# Swaps in a nanobody against a Collinsella RpiR family regulator

The starting design is a 118-residue nanobody modelled against an RpiR family transcriptional regulator from Collinsella, with all three CDRs at the interface. Structures and binding effects alike are computed, and none has been tested experimentally.

Target sequence: MQDSFYNHVKSGEKDLNDLEGKILRYIVSLRGDIEQATSKGIAAHFYVAPNTIVRLAHKLGFTGFTELKHSYLLSLERNRYTIETIPLDLQIIQTKDLVHDITINKVVDAIEHAGHIVFFCSGFSKYPCLEMAEKLKIMGKNTDTLSERHVMRHYAELLGPDDLVFSVSISGETEVSIDATSIAKSRGSKIVTMTGISKNSLSKLADIPLFTVEKQVRFGNMDLDSRLMFHYVFEMIFERFFERTQQAEMES

Starting nanobody: QVQLVESGGGLVRPGGSLRLSCAASGSTFGILFVGWYRQAPGKQRELVARIVGTLLTNYADSVKGRFTISRDNAKNAVYLQMNSLKPEDTAVYYCNADPPGSNSDDYWGQGTQVTVSS

Predicted structure:
Amino acid sequence: MQDSFYNHVKSGEKDLNDLEGKILRYIVSLRGDIEQATSKGIAAHFYVAPNTIVRLAHKLGFTGFTELKHSYLLSLERNRYTIETIPLDLQIIQTKDLVHDITINKVVDAIEHAGHIVFFCSGFSKYPCLEMAEKLKIMGKNTDTLSERHVMRHYAELLGPDDLVFSVSISGETEVSIDATSIAKSRGSKIVTMTGISKNSLSKLADIPLFTVEKQVRFGNMDLDSRLMFHYVFEMIFERFFERTQQAEMES
Amino acid sequence: QVQLVESGGGLVRPGGSLRLSCAASGSTFGILFVGWYRQAPGKQRELVARIVGTLLTNYADSVKGRFTISRDNAKNAVYLQMNSLKPEDTAVYYCNADPPGSNSDDYWGQGTQVTVSS
């Protein structure tokens, strides 16, 4: 059985107007709470007629909101993880289990061949990205880190096949990063994503998806999740890139 | 293109054990999400157990403590050890491999029948 929800979204999202896109992103943001949602309730939230929600579902290839809802609920069940509170050293071991040496080598290959390297990030995820981008810049790579919503989307439209994108998001559901990454992919750029371990929208756009095991920390609705493993994976990548660059210089 | 073949199903008494195997052929590089699903007659297919990488496991509440999923990357195999089987466990069991990334459809086996009855 295929993950039909995200395939429907991928196939149909280009046909959505701005309002329909906002409604879809709201629906996805509900996650498990969608079980209690109705087309009437969602329509009321956006001050539209319920038939607007039905038409959105049709544009995505569903027969109506009920099928859309069940498809999304099924995708959540397949993506559910229980990440318990765990010691830091176990987080490192589990993250290392998710990031294979061959995958690191592929990311380093992409860095070596890239013309422009762009990081899409937001919130606290910008700090590991800023560090990595600066270290690569010291090594002679052309890098930018983008965390402003309007700049991210605009910049993605300027990228091309010689360019590399790192799109970084704990949840993998950051709307502006998904939008910008989708644009960059359509322009032929190579996409590396880094997210917490889940089946998420951002990683579905990746040529090379990377995953971490991060401690979840909540203060009300605020995201205080750890980004320590983002730093750890970037260090693995940078060390390999540095070693290969030094080896190539010695052989030349 | 990955092909999945399940084995190890059969008829067993309540309280008995079975070990399901899922052999994978083709390129399995980069497939992080591997699991077992089951479907009883007239019911929706449900997740039974999933392993991510080799260390992160999830289980349906109905099977916790009785079932154990494991993975052997060297053999391209995934296993489901099912102990203390109950009649409610009767279903067709499917192996699933879900590679992450833009170029990935799920891979499913054809299923193996498990029947728990006296």

Numbering is sequential along each chain, with no antibody scheme. In CDR1, Phe29 rests against target Ile102 and Lys106, while Phe33 covers target Tyr81, Ile197, Ser198, Lys199 and Phe211. In CDR2, Thr54 and Leu55 hydrogen-bond to target Asp97. In CDR3, Asp98 pairs with target Arg78, Lys199 and Lys204, and Pro100 lies against target Pro209 and Phe211.

Each variant is compared with the parent, meaning the best design so far.

## L56I+N58D+S102A

Our model estimates that L56I+N58D+S102A boosts binding, so this becomes the parent. In CDR2, Ile56 keeps target Gln94 but loses Leu98, and Asp58 gives up target Tyr81. In CDR3, Ala102 sheds several hydrogen bonds, retaining a backbone bond to target Ala206. These losses don't explain the gain, and no single swap can take the credit.

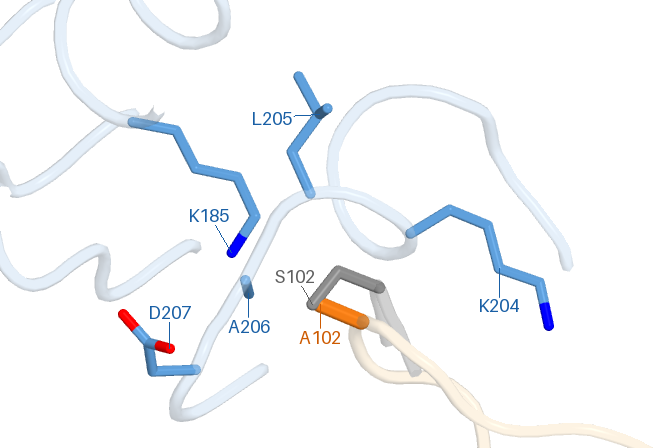
S102A beside target Lys185, Lys204 and Ala206, with the old side chain gray, the new one orange and target residues blue. In every panel, a dashed line is a polar contact in that particular model; the text follows the consensus of the predictions, so the two can differ.

## V34A+P99R

Following V34A+P99R, the complex shows improved predicted binding, and both swaps carry forward. Neither Ala34 in CDR1 nor Arg99 in CDR3 makes a lasting target contact, and the bonds from binder positions 98 and 99 to target Lys204 disappear. Binder Arg50 also no longer sits near target Lys199, so relief of charge repulsion may contribute.

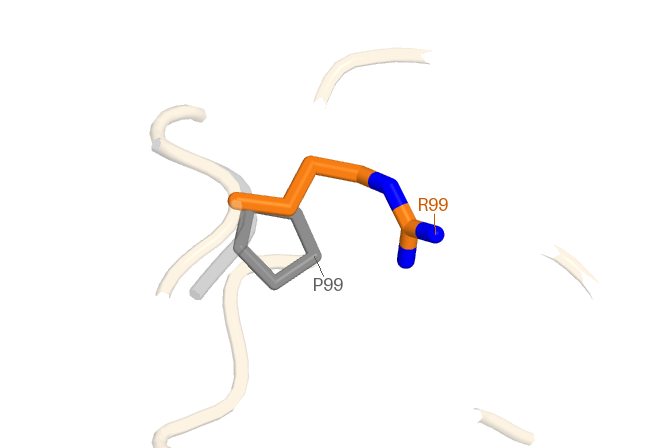
P99R, with no target residue close enough to draw.

## R50M

For the R50M variant, predicted affinity holds steady, and the parent stays. Both side chains lean against target Tyr81 from CDR2, which suggests that a long aliphatic stem is enough here, with or without a charge.

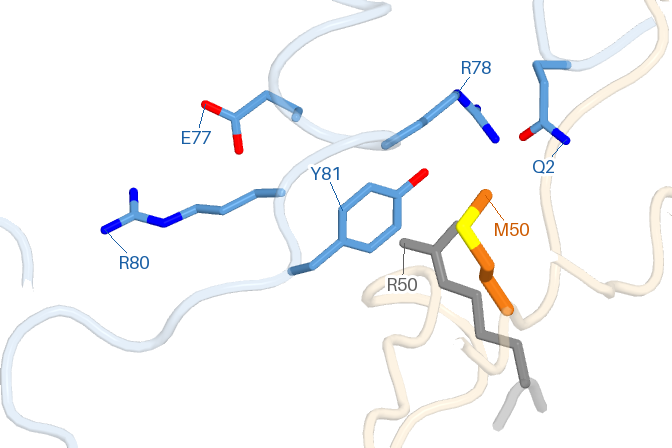
R50M near target Arg78, Arg80 and Tyr81.

## G53H

The G53H variant is expected to lose a great deal of affinity. Like glycine, histidine only grazes target Asp97 and Leu98, but its CDR2 neighbour Thr54 loses its hydrogen bonds to that aspartate, and binder Leu32 leaves target Leu98. The loop probably needs glycine's small size or backbone freedom to sit properly.

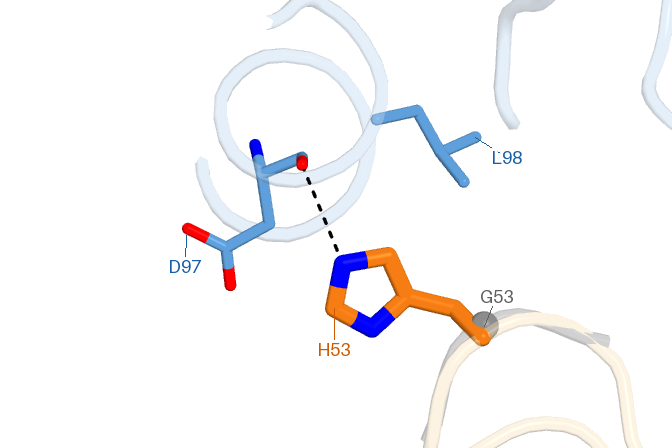
G53H beside target Asp97 and Leu98, with the old binder laid onto the new pose.

## T54S+G101Q

The model suggests that T54S+G101Q leaves affinity lower than before. Ser54 preserves the hydrogen bonds to target Asp97. In CDR3, Gln101 reaches target Pro209 and bonds to the Ala206 backbone, both of which glycine only brushed. However, binder Ala102 loses its own bond there, and binder Leu32 loses target Leu98. The trade may be unfavorable, though threonine's missing methyl could also matter.

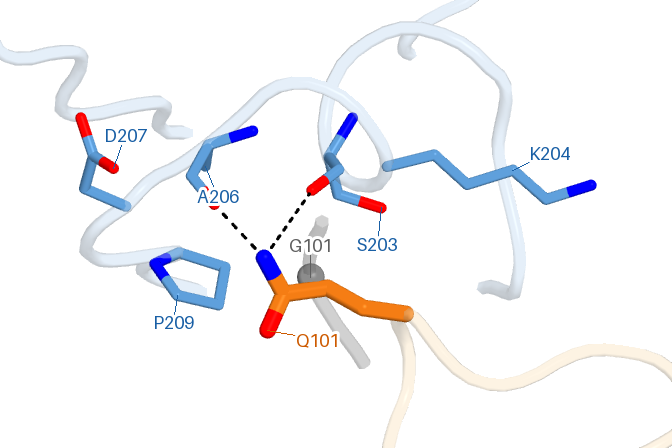
G101Q near target Lys204, Ala206 and Pro209.

## L32V+T54S+I56L

Once L32V+T54S+I56L is introduced, the modelled interaction weakens. In CDR1, the shorter Val32 loses leucine's snug contact with target Leu98 and Phe211. Ser54 still bonds to target Asp97, and Leu56 adds target Tyr81. Lost hydrophobic contact is a plausible cause, but T54S has now appeared in two declining variants and may share the blame.

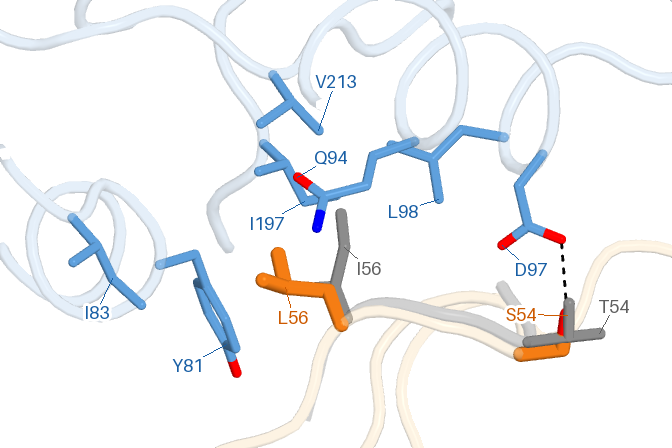
I56L and T54S near target Tyr81, Gln94 and Asp97.

## F33H+P100F

Our model estimates that F33H+P100F greatly diminishes binding. The smaller, more polar His33 loses all of phenylalanine's steady contacts. Binder Phe100 takes over target Ile197, Ser198 and Lys199 and keeps Phe211, but abandons Pro209. A ring supplied from CDR3 apparently cannot replace the original arrangement.

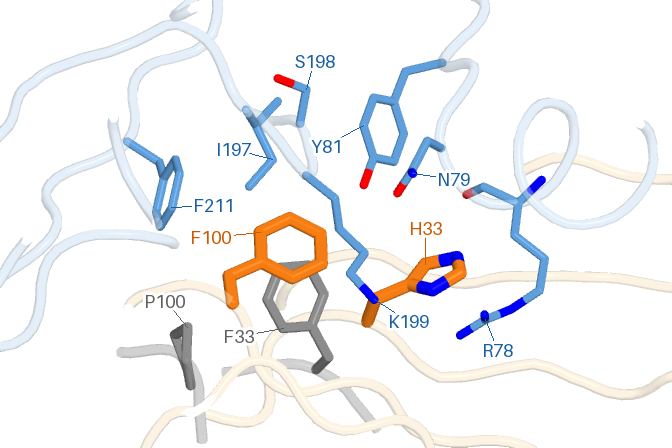
P100F and F33H near target Tyr81, Ile197, Lys199 and Phe211.

## L32I

Following L32I, the complex shows essentially unchanged predicted binding, and the parent keeps leucine. Isoleucine only skims target Leu98, Ile197 and Phe211. Looser contact at this position thus seems tolerable, which weakens the case against Val32 above.

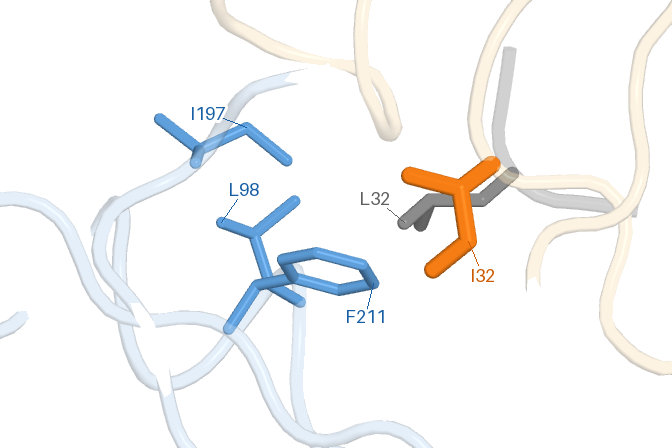
L32I among target Leu98, Ile197 and Phe211.

## F33W

For the F33W variant, predicted affinity improves, making it the new parent. Tryptophan keeps target Ile197, Ser198 and Lys199 and exchanges Tyr81 for Phe211, while binder Leu32 loses target Leu98. The gain belongs to this swap alone, probably because the broader indole better spans the hydrophobic surface from target Ile197 to Phe211.

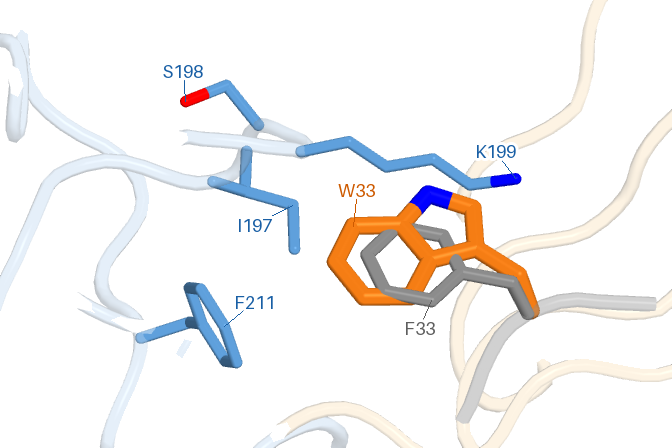
F33W against target Ile197, Ser198, Lys199 and Phe211, with the old binder laid onto the new pose.

## F29D+V52A

The F29D+V52A variant is expected to keep the parent's affinity and is not adopted. Asp29 trades hydrophobic contact with target Ile102 for a salt bridge to Lys106, and Ala52 in CDR2 loosens valine's hold on target Ile197. The pose shifts: binder Leu32 meets that isoleucine, while Trp33 loses target Ser198, Lys199 and Phe211. Gains and losses may cancel.

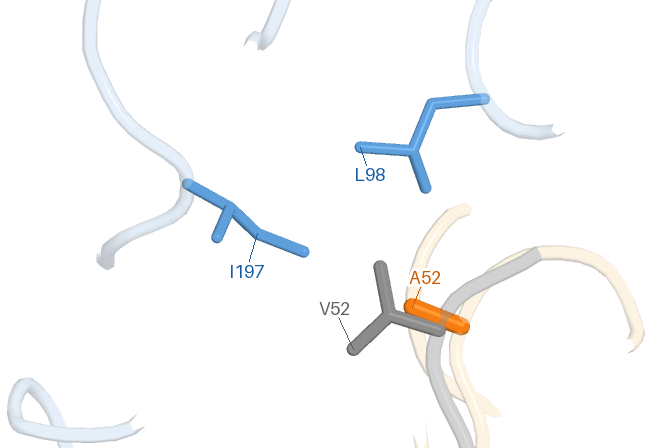
V52A beside target Leu98 and Ile197, with the old binder laid onto the new pose.

## V52A+N103D

The model suggests that V52A+N103D leaves affinity where it was, so the parent stands. Position 103 in CDR3 has no stable target contact either way. The pose shifts again, with the same changes at binder Leu32 and Trp33, pointing to the shared V52A. Binder Phe29 adds target His100 and Thr103, perhaps compensating.

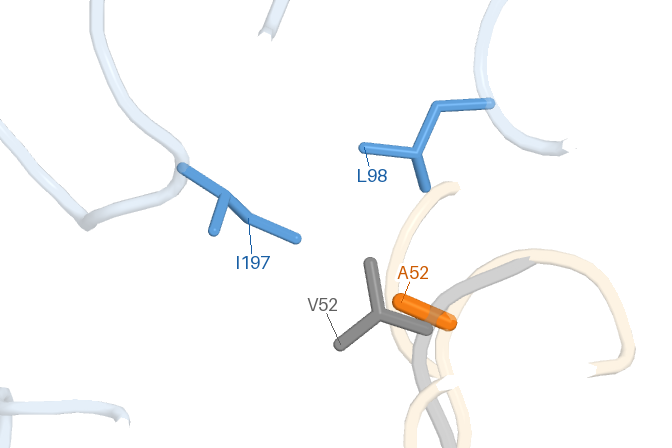
V52A near target Leu98 and Ile197, with the old binder superimposed on the new pose.

## L55A+D98S

Once L55A+D98S is introduced, the computed interaction weakens sharply. Ala55 gives up leucine's fit against target Ile93, Gln94 and Asp97, along with the backbone hydrogen bond. Neutral Ser98 cannot form the salt bridge to target Lys199. The pose shifts, and binder Arg50 gains a hydrogen bond to target Tyr81, apparently too little to offset losses in two loops.

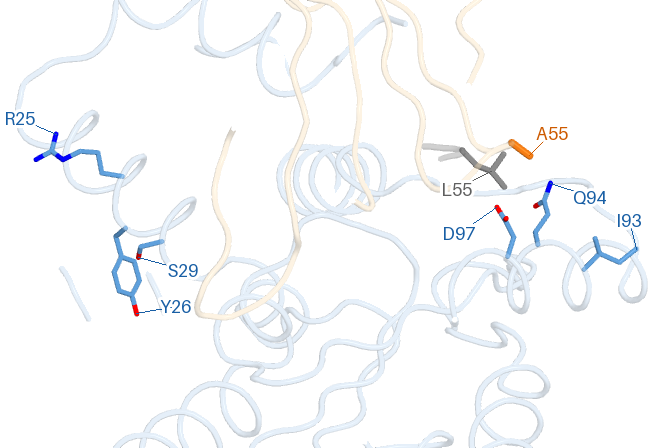
L55A near target Ile93, Gln94 and Asp97.

## G53I+I56V

Our model estimates that G53I+I56V severely diminishes binding. In the parent, Gly53 sits lightly by target Asp97 and Leu98, and Ile56 contacts target Gln94 and Leu98. The variant cannot be placed reliably, so its contacts are unknown. Trouble from bulk at position 53 would agree with G53H, but Val56 may contribute.

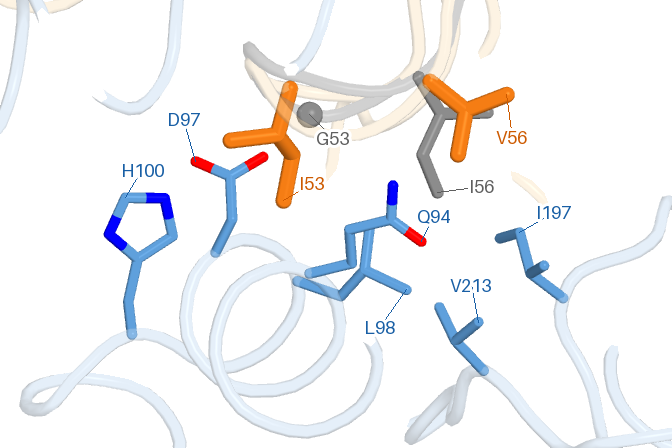
I56V and G53I near target Gln94, Asp97 and Leu98, with the variant laid onto the parent's pose.

## L32I+D98G

Following L32I+D98G, the complex shows impaired predicted binding. Gly98 loses all steady contact with target Lys199, including the salt bridge. Binder positions 32 and 33 both lose target Phe211, and Ile56 loses target Leu98. Since L32I alone is neutral in an earlier parent, D98G is the likelier cause.

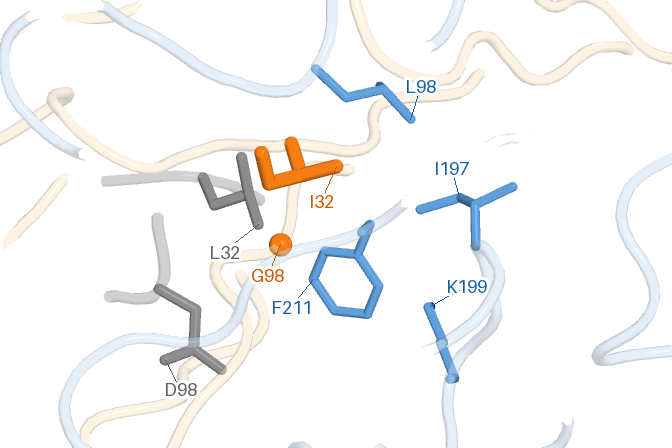
L32I and D98G near target Leu98, Ile197, Lys199 and Phe211.

## F29D+V52A+S104A

For the F29D+V52A+S104A variant, computed affinity holds steady, and the parent is retained. Asp29 bridges to target Lys106, this time keeping Ile102. Ala52 again eases off target Ile197 as binder Leu32 picks it up, and Trp33 loses much of its footprint, possibly offsetting the salt bridge. Position 104 in CDR3 makes no lasting contact before or after.

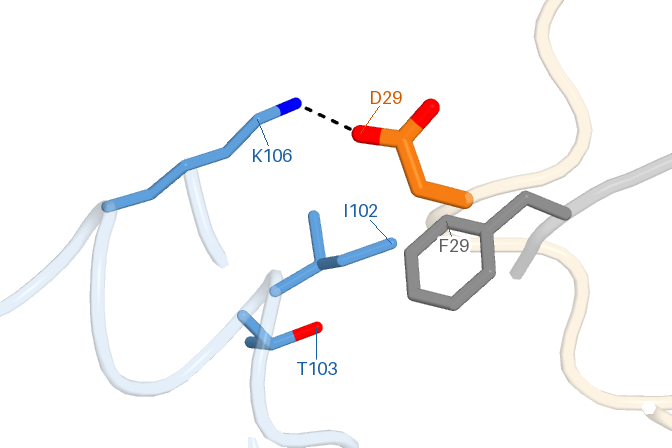
F29D beside target Ile102, Thr103 and Lys106.

## T54Y+L55W

The T54Y+L55W variant is predicted to suffer a large loss of affinity. Both backbone bonds to target Asp97 survive, but threonine's side-chain bond is gone, as is leucine's contact with target Ile93 and Gln94. Large aromatics seem poorly suited to this helix face, though the two effects can't be separated.

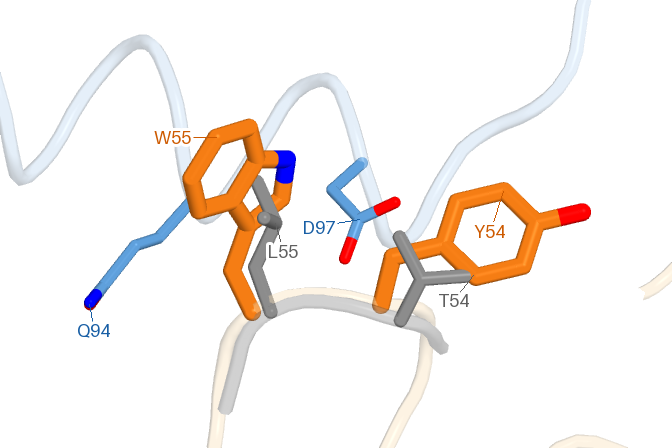
L55W and T54Y beside target Gln94 and Asp97, with the old binder laid onto the new pose.

## I56L+T57I+Y59F

The model suggests that I56L+T57I+Y59F leaves affinity about where it was, so these CDR2 swaps are not kept. Leu56 holds target Gln94 and Leu98 and adds Ile197 and Val213, while positions 57 and 59 still lack steady contacts. A wider footprint need not mean better predicted binding.

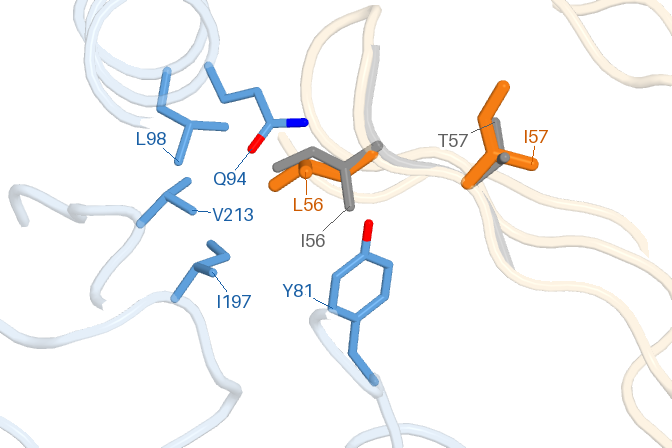
I56L and T57I near target Gln94, Leu98, Ile197 and Val213, with the old binder laid onto the new pose.

## The best design and what the target wants

The best design is F33W+V34A+L56I+N58D+P99R+S102A. It is predicted to bind far better than the start, with moderate confidence in the interface.

Final sequence: QVQLVESGGGLVRPGGSLRLSCAASGSTFGILWAGWYRQAPGKQRELVARIVGTLITDYADSVKGRFTISRDNAKNAVYLQMNSLKPEDTAVYYCNADRPGANSDDYWGQGTQVTVSS

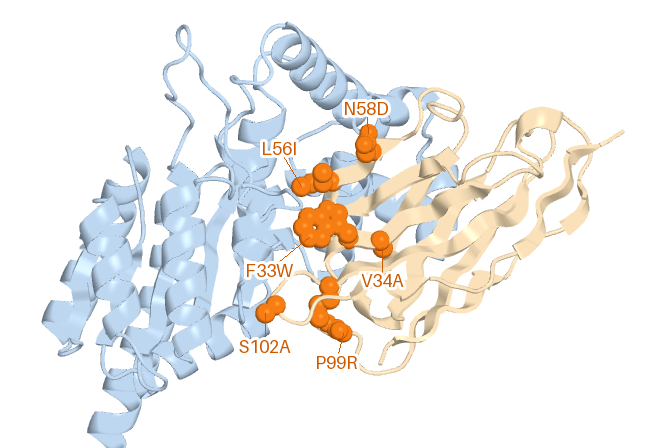
The whole final complex, with the target pale blue, the binder pale orange and side chains that differ from the start as orange spheres.

The predictions favor a large aromatic at binder position 33, preferably tryptophan, over target Ile197, Ser198, Lys199 and Phe211. Against the target helix bearing Gln94 and Asp97, they favor a compact CDR2: glycine at 53, a hydrogen-bonding threonine at 54, leucine at 55 and isoleucine or leucine at 56. In CDR3, they favor an acidic residue at 98 facing target Lys199, proline at 100 against target Pro209 and Phe211, and a backbone bond from 102 to target Ala206.

Binder positions 29, 32, 50 and 52 look more forgiving. The clearest thing to avoid is bulk at 53. Combined swaps also argue against large aromatics at 54 and 55, trimming Leu55, histidine at 33 and removing the charge at 98.